Sequence edits to a minibinder against a ribonuclease P protein

A tyrosine on a target helix, flanked by hydrophobic and basic side chains, marks the site examined here. The target is the ribonuclease P protein component from the Parcubacteria group.

Target sequence: MSPVIARLSGEHNFLNIYRHGRRFKTSVAQLAYLRLKSEPTRVAVVVSKKISNLATKRNLYKRRLWACLRQQRQLLPVKGYNVIITALPAIKNLTYQELNREIEGLIAKLK

Starting minibinder, 66 residues: DKFEELVKIFKKVAKKEGYEVSEKELKKKASKAIKKYPKSIKKILKNYKEAYTFFDLFYFVDDDDD

This is the structural model for those sequences.
């Protein structure tokens, strides 16, 4: 299986997902996703300035989320989804292990 | 007119979803909606899902500094 998770980008793509897709929110993150027919699954990770004004902190949280996604890659559908994972403020209070468990739960929503 | 209605609906979205957002930021997002997506304004005002969609876009993805 591919070790690299394809990345989602572009404001139009995000708008399309928010408009036509489904959303699921926990205390620490939001999942938004849109089912596709045969396209490869693509993921965006979003950490806004509302989480931290420091770019170094935002990049840290983004890297931790990507690390969790890679660790859980076998659970991610290879095809059929555009996915946005958005950090919420409480994510700052999680250990890596807690974050990884949260991400596993979010990925499980993709069917 | 439409500006004030947009501020009110974005405030409603923020409250319902539990987001802490200042009045200044709500006004900024309303202005951005009018500037970037003028054709969508009537639908945003009439349809909560459309308002929620644009709120999330501006709140998470396109987060301008004050």
């Amino acid at each position: 299986m591919s070790p690299v998770i394809a990345r989602l980008s572009g404001e139009h793509n995000f708008l399309n997902i928010y408009r036509h897709g489904r959303r699921f929110k926990t205390s620490v993150a939001q999942l938004a996703y849109l089912r596709l027919k045969s396209e490869p699954t693509r993921v965006a990770v979003v950490v806004s300035k509302k989480i931290s004004n420091l770019a170094t902190k935002r990049n840290l949280y983004k890297r931790r989320l990507w690390a969790c996604l890679r660790q859980q890659r076998q659970l991610l559908p290879v095809k059929g989804y555009n996915v946005i994972i958005t950090a919420l403020p409480a994510i700052k209070n999680l250990t890596y292990q807690e974050l990884n468990r949260e991400i596993e739960g979010l990925i499980a929503k993709l069917k | 007119d439409k500006f004030e209605e947009l501020v009110k609906i974005f405030k409603k979205v923020a409250k319902k979803e539990g987001y802490e957002v200042s009045e200044k930021e709500l006004k900024k997002k309303a202005s951005k909606a009018i500037k970037k997506y003028p054709k969508s304004i009537k639908k945003i005002l009439k349809n909560y899902k459309e308002a929620y969609t644009f709120f999330d876009l501006f709140y998470f993805v396109d987060d301008d500094d004050d």

All structures and outcomes are computed rather than measured, with the effect of each edit inferred from a predicted complex. The binder initially lays its fourth helix against target Phe14, Leu15, Tyr18 and Arg19, with target Glu11 and Arg23 alongside. Each round edits the baseline, meaning the best design so far.

Round 1. Ile9→Ala shortens a side chain in the binder's first helix that has no steady target contact. The verdict is improved predicted binding, and the edit is kept. Ala9 also stays off the target, while binder Asp56 gains a hydrogen bond to target Gln30 and binder Lys36 loses its salt bridge to target Glu11. The benefit is presumably indirect.

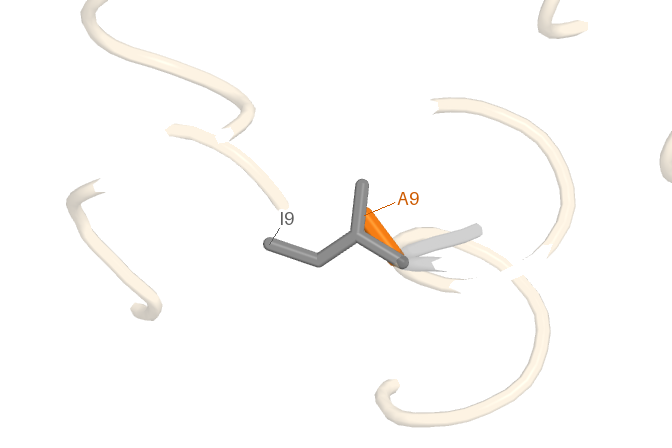
Ile9→Ala, with the old side chain gray and the new one orange; target residues, blue in other close-ups, are too distant to appear. Each close-up shows one of several predicted models, with close polar atoms joined by dashes; only those that persist from model to model count as bonds in the text.

Round 2. Tyr52→Gln replaces a fourth-helix ring that rests against target Arg23. Carrying this edit, the binder is predicted to interact more strongly than the baseline, and Gln52 is retained. Glutamine still lies against Arg23, suggesting that a smaller polar side chain suffices there. Both contact changes from round 1 reverse, so neither appears decisive.

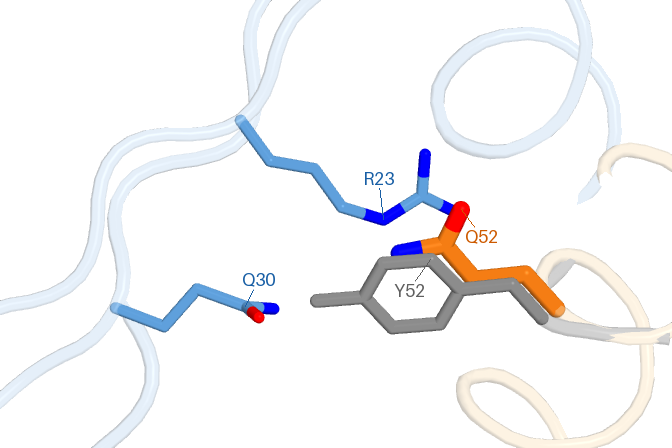
Tyr52→Gln with target Arg23 and Gln30.

Round 3. Thr53→Val alters a fourth-helix residue that contacts target Tyr18 and Arg19 and hydrogen-bonds to the Tyr18 backbone. According to the prediction, the edit decreases binding, and it is dropped. Valine keeps the packing but cannot form the hydrogen bond. Because the two side chains are similar in size, the missing hydroxyl is the likely cause.

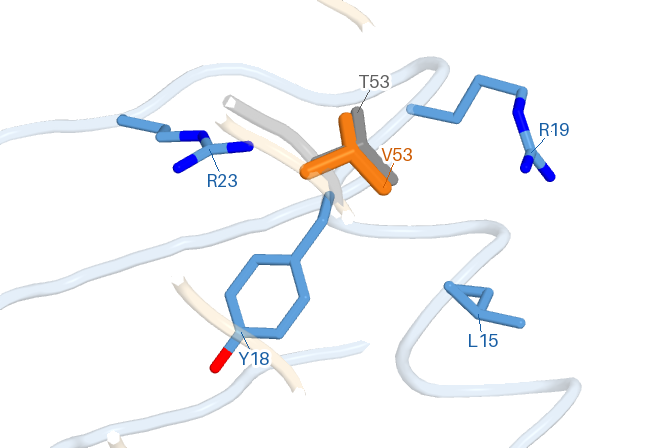
Thr53→Val with target Leu15, Tyr18, Arg19 and Arg23.

Round 4. Thr53→Gln puts a longer polar side chain in place of the same threonine, beside target Tyr18 and Arg19. The variant is predicted to perform far worse than the baseline and is discarded. It cannot be placed reliably on the target, so its contacts are unknown. Glutamine may be too long for a position so near the target backbone.

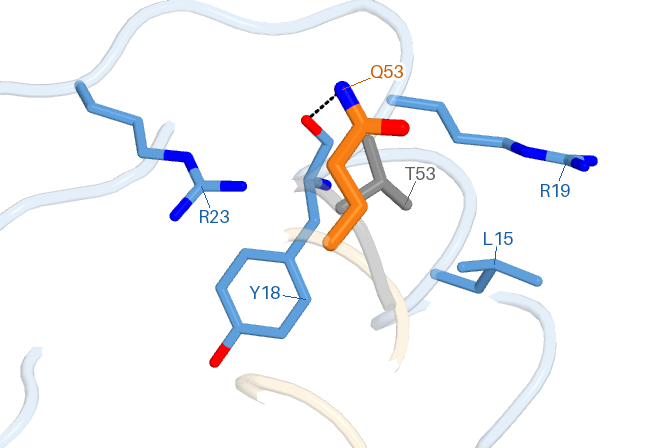
Thr53→Gln with target Leu15, Tyr18, Arg19 and Arg23.

Round 5. Tyr19→Phe + Gln52→Tyr changes a binder loop tyrosine that touches target Lys25 and hydrogen-bonds to target Gln30, along with the glutamine against target Arg23. The computed verdict is reduced binding, and the baseline stands. Phe19 keeps its packing but loses the hydrogen bond, and Tyr52 again meets the arginine. Round 2 already favors glutamine over tyrosine at position 52, so any cost of Phe19 remains uncertain.

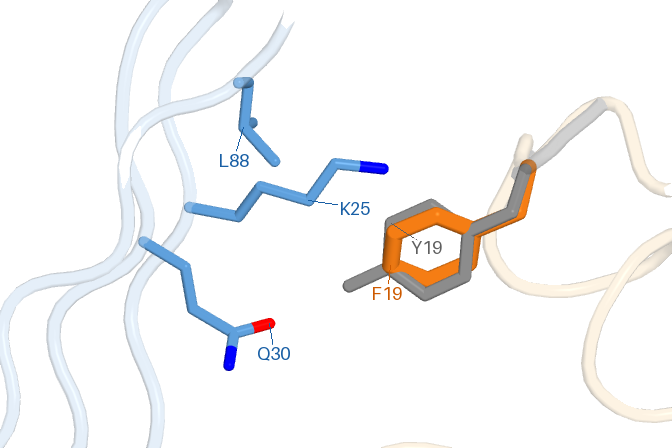
Tyr19→Phe with target Lys25, Gln30 and Leu88.

Round 6. Asp56→Leu + Leu57→Tyr changes neighbours in the fourth helix. The aspartate touches target Tyr18 and forms a salt bridge with target Arg23, while Leu57 contacts target Glu11. With both edits, the modelled interaction is stronger than the baseline's, and the pair is adopted. Leu56 lies against target Tyr18 and Arg23, Tyr57 spans target Glu11, Phe14, Leu15 and Tyr18, and binder Glu17 now pairs with the arginine. Broader hydrophobic coverage plausibly explains the gain, though neither edit can be credited alone.

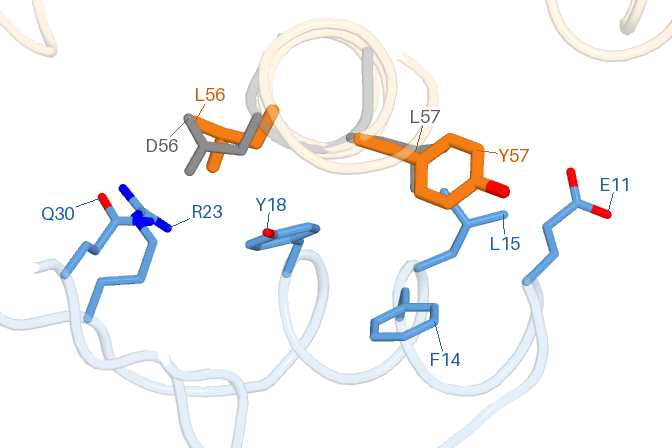
Asp56→Leu + Leu57→Tyr with target Glu11, Phe14, Leu15, Tyr18 and Arg23.

Round 7. Gln52→Glu + Asp66→Gln alters a residue now hydrogen-bonded to target Arg23 and the binder's last residue, which has no stable partner. In the model, the pair increases binding, and both edits are carried forward. Glu52 forms a salt bridge with the arginine, and Gln66 reaches target Lys49. Charge pairing is an appealing explanation, but the two contributions are not separated.

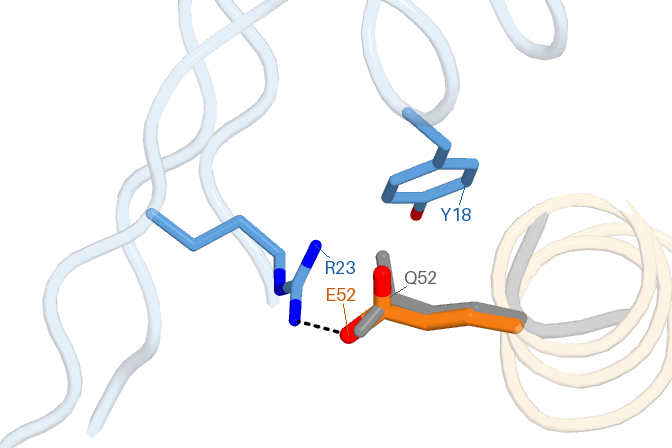
Gln52→Glu with target Tyr18 and Arg23.

Round 8. Thr53→Glu introduces a charge where threonine now contacts target Leu15, Tyr18 and Arg19 and hydrogen-bonds to the Arg19 backbone. Against the target, the variant is expected to fare far worse than the baseline, so Thr53 stays. No dependable binding arrangement emerges. As with glutamine, length is a probable problem, which the nearby target arginines apparently do not offset.

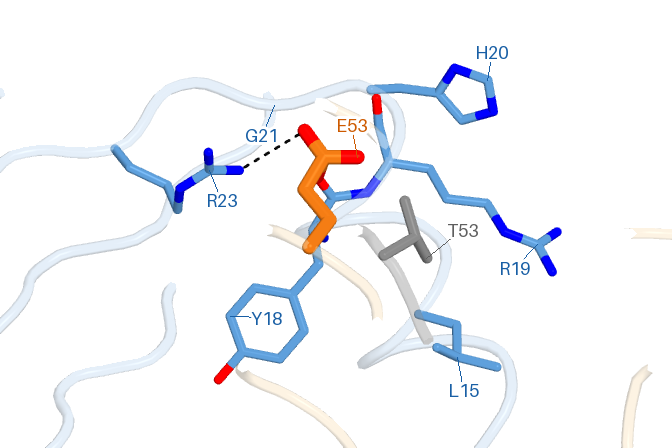
Thr53→Glu with target Leu15, Tyr18, Arg19 and Arg23.

Round 9. Leu56→Thr + Tyr57→Leu replaces the leucine against target Tyr18 and Arg23 and the tyrosine across target Glu11, Phe14, Leu15 and Tyr18. The verdict is greatly reduced predicted binding, and neither edit is kept. Thr56 touches target Tyr18 and hydrogen-bonds to the arginine, while Leu57 retains all of the tyrosine's partners. The smaller side chains probably fill this surface less completely, although their shares of the loss are unknown.

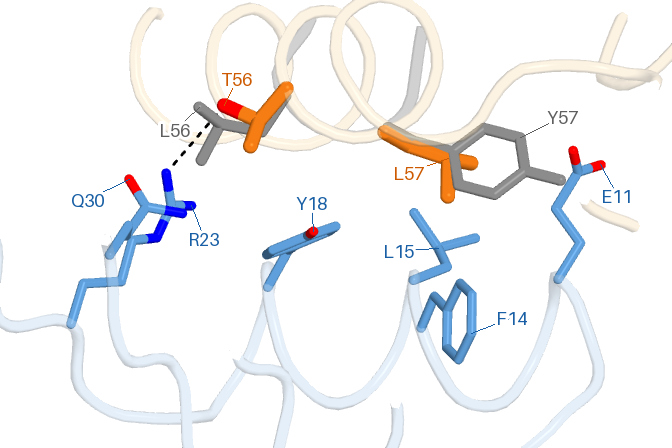
Leu56→Thr + Tyr57→Leu with target Glu11, Phe14, Leu15, Tyr18 and Arg23.

Round 10. Tyr57→Lys changes only the ring covering target Glu11, Phe14, Leu15 and Tyr18. Carrying lysine, the binder forms a far weaker predicted interaction than the baseline, which is retained. Lys57 reaches the same residues and adds a salt bridge to Glu11. A flexible, charged chain seems a poor substitute for an aromatic ring on this largely nonpolar patch.

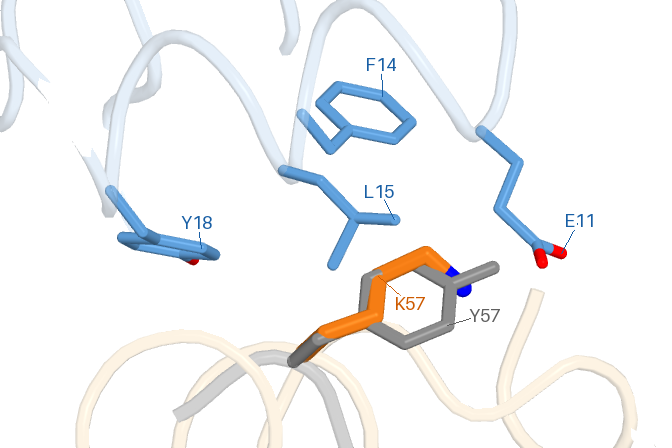
Tyr57→Lys with target Glu11, Phe14, Leu15 and Tyr18.

Round 11. Lys49→Phe removes a positive charge in the binder's fourth helix that sits near the similarly charged target Arg23. According to the model, the edit sharply decreases binding, and it is rejected. Phe49 finds no lasting contact. Binder Glu50 loses its packing against target Arg19, binder Thr53 its backbone hydrogen bond, and binder Asp63 its salt bridge to target Lys50. The lysine may help seat the helix despite the apparent repulsion.

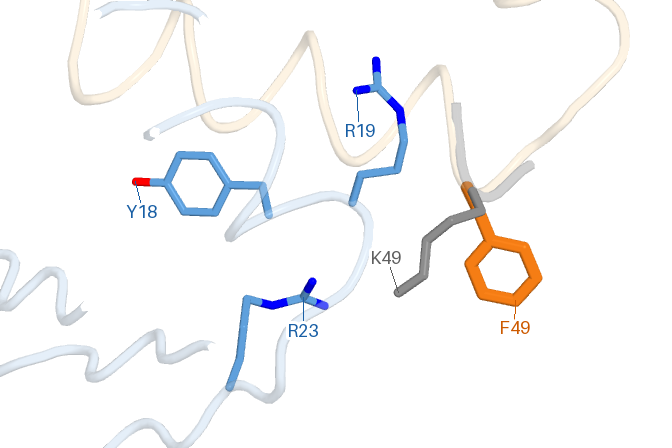
Binder Lys49→Phe with target Tyr18, Arg19 and Arg23.

Round 12. Ser40→Asn alters a third-helix residue with no regular target contact. The variant is predicted to perform about on par with the baseline and is not adopted. Asn40 likewise has no partner, consistent with a mild polar exchange outside the interface.

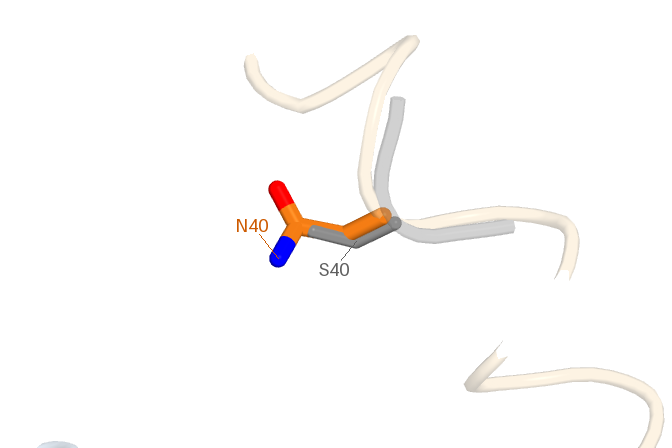
Ser40→Asn, with no target residue near enough to draw.

Round 13. Tyr37→His replaces a binder loop residue that both leans on and hydrogen-bonds to target Glu11. The computed verdict is improved binding, and His37 joins the baseline. The smaller ring preserves the hydrogen bond without the packing. Elsewhere, binder Asp63 gains contact with target Ser48, and binder Asp64 meets target Val47 and forms a salt bridge with target Lys62. A better-seated tail may account for the gain, though its link to position 37 is unclear.

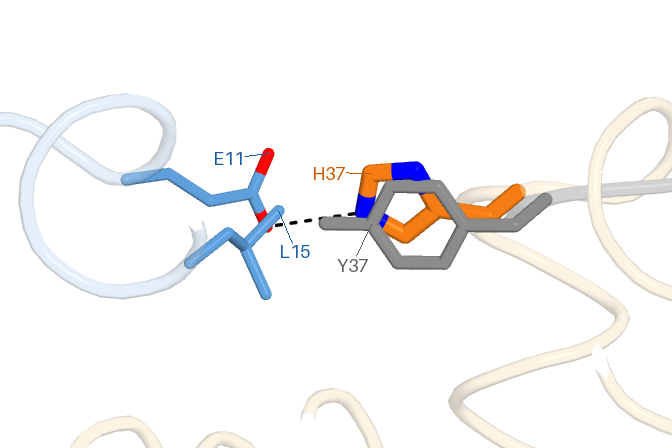
Tyr37→His with target Glu11 and Leu15.

Round 14. Thr53→Val recurs on the current baseline, where threonine touches target Leu15, Tyr18 and Arg19 and bonds to the Arg19 backbone. With valine, the modelled interaction is weaker than the baseline's, and threonine remains. The packing partners persist while the hydrogen bond disappears, again pointing to the hydroxyl.

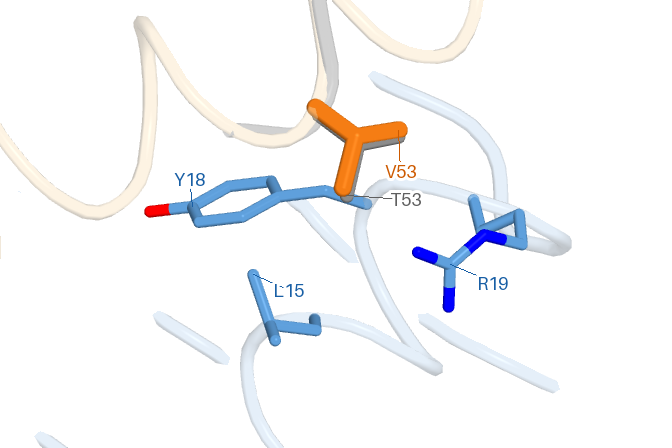
Thr53→Val with target Leu15, Tyr18 and Arg19.

Round 15. Glu23→Leu + Asp62→Pro changes residues in the binder's second and fourth helices, neither in steady contact with the target. The pair is predicted to decrease binding and is set aside. Leu23 has no partner, and Pro62 only grazes target Val46, Val47 and Ser48. Binder Val61 loses contact with target Tyr18, and binder Glu17 loses its backbone hydrogen bond to target Lys25. Proline may distort the helix end, but an effect of Leu23 cannot be excluded.

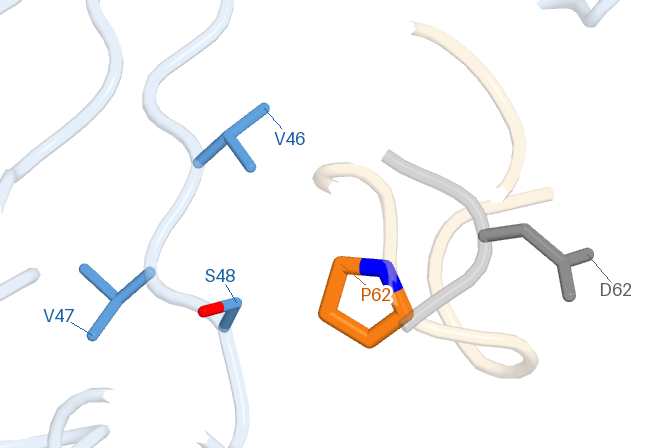
Asp62→Pro with target Val46, Val47 and Ser48.

Round 16. Gln66→Trp enlarges the binder's terminal residue, which by now has no persistent target contact. Against the target, the variant's computed performance roughly matches that of the baseline, which stays in place. Trp66 merely brushes target Lys62, probably burying too little surface to matter.

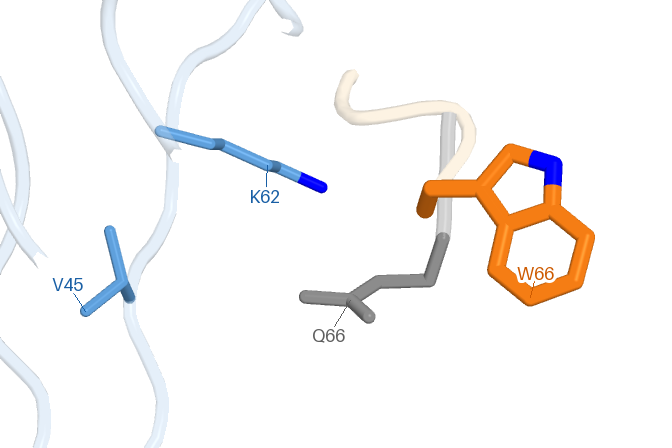
Gln66→Trp with target Val45 and Lys62.

Round 17. Glu50→Phe + Val61→Asn replaces two fourth-helix residues, a glutamate that lies against and charge-pairs with target Arg19 and a valine against target Phe14 and Tyr18. The verdict is reduced predicted binding, and both edits are dropped. Phe50 contacts the arginine without a salt bridge, and Asn61 only skims target Phe14. The lost charge pair, the thinner hydrophobic contact or both could be responsible.

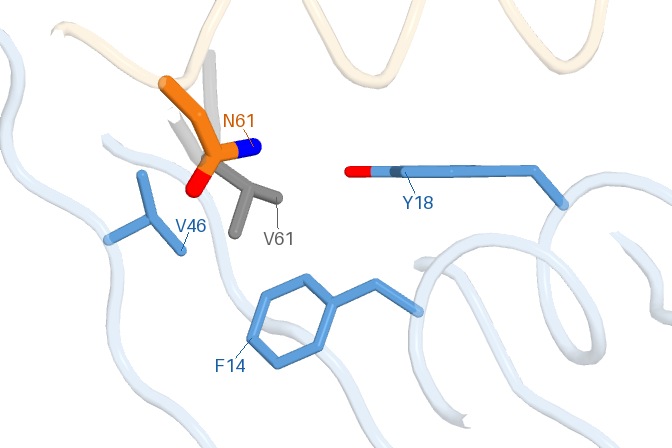
Val61→Asn with target Phe14, Tyr18 and Val46.

The best design is the baseline from round 13, which is predicted to bind far better than the starting sequence. It carries Ile9→Ala + Tyr37→His + Tyr52→Glu + Asp56→Leu + Leu57→Tyr + Asp66→Gln.

Final sequence: DKFEELVKAFKKVAKKEGYEVSEKELKKKASKAIKKHPKSIKKILKNYKEAETFFLYFYFVDDDDQ

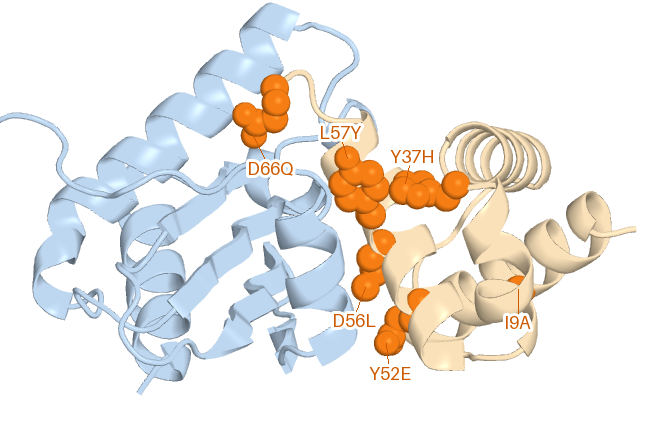
The final complex, with the target pale blue, the binder pale orange and side chains that differ from the start as orange spheres.

The predictions favor a binder helix that covers target Phe14, Leu15 and Tyr18 with nonpolar surface. On the binder, this means an aromatic ring at position 57, supported by hydrophobic side chains at 54, 56 and 61. Position 53 favors threonine, which is short and can hydrogen-bond to the target backbone. The evidence is most direct for 53 and 57, which are each edited alone.

Around this core, the favored design places binder Glu50 against target Arg19, binder Glu17 and Glu52 against target Arg23, and binder Asp63 and Asp64 against target Lys50 and Lys62, respectively. Binder His37 hydrogen-bonds to target Glu11. Binder Tyr59 on target Lys50 and binder Phe60 on target Thr86 and Leu88 extend the interface, although neither is varied.

The predictions disfavor a longer or hydroxyl-free side chain at binder position 53, lysine at 57, shrinking 56 and 57 together, and phenylalanine in place of binder Lys49. Phenylalanine at 50, asparagine at 61 and proline at 62 are suspect only from paired edits. Overall, they favor close packing around target Tyr18 with charge pairs at the rim, and an added salt bridge is not expected to make up for losing the central aromatic ring.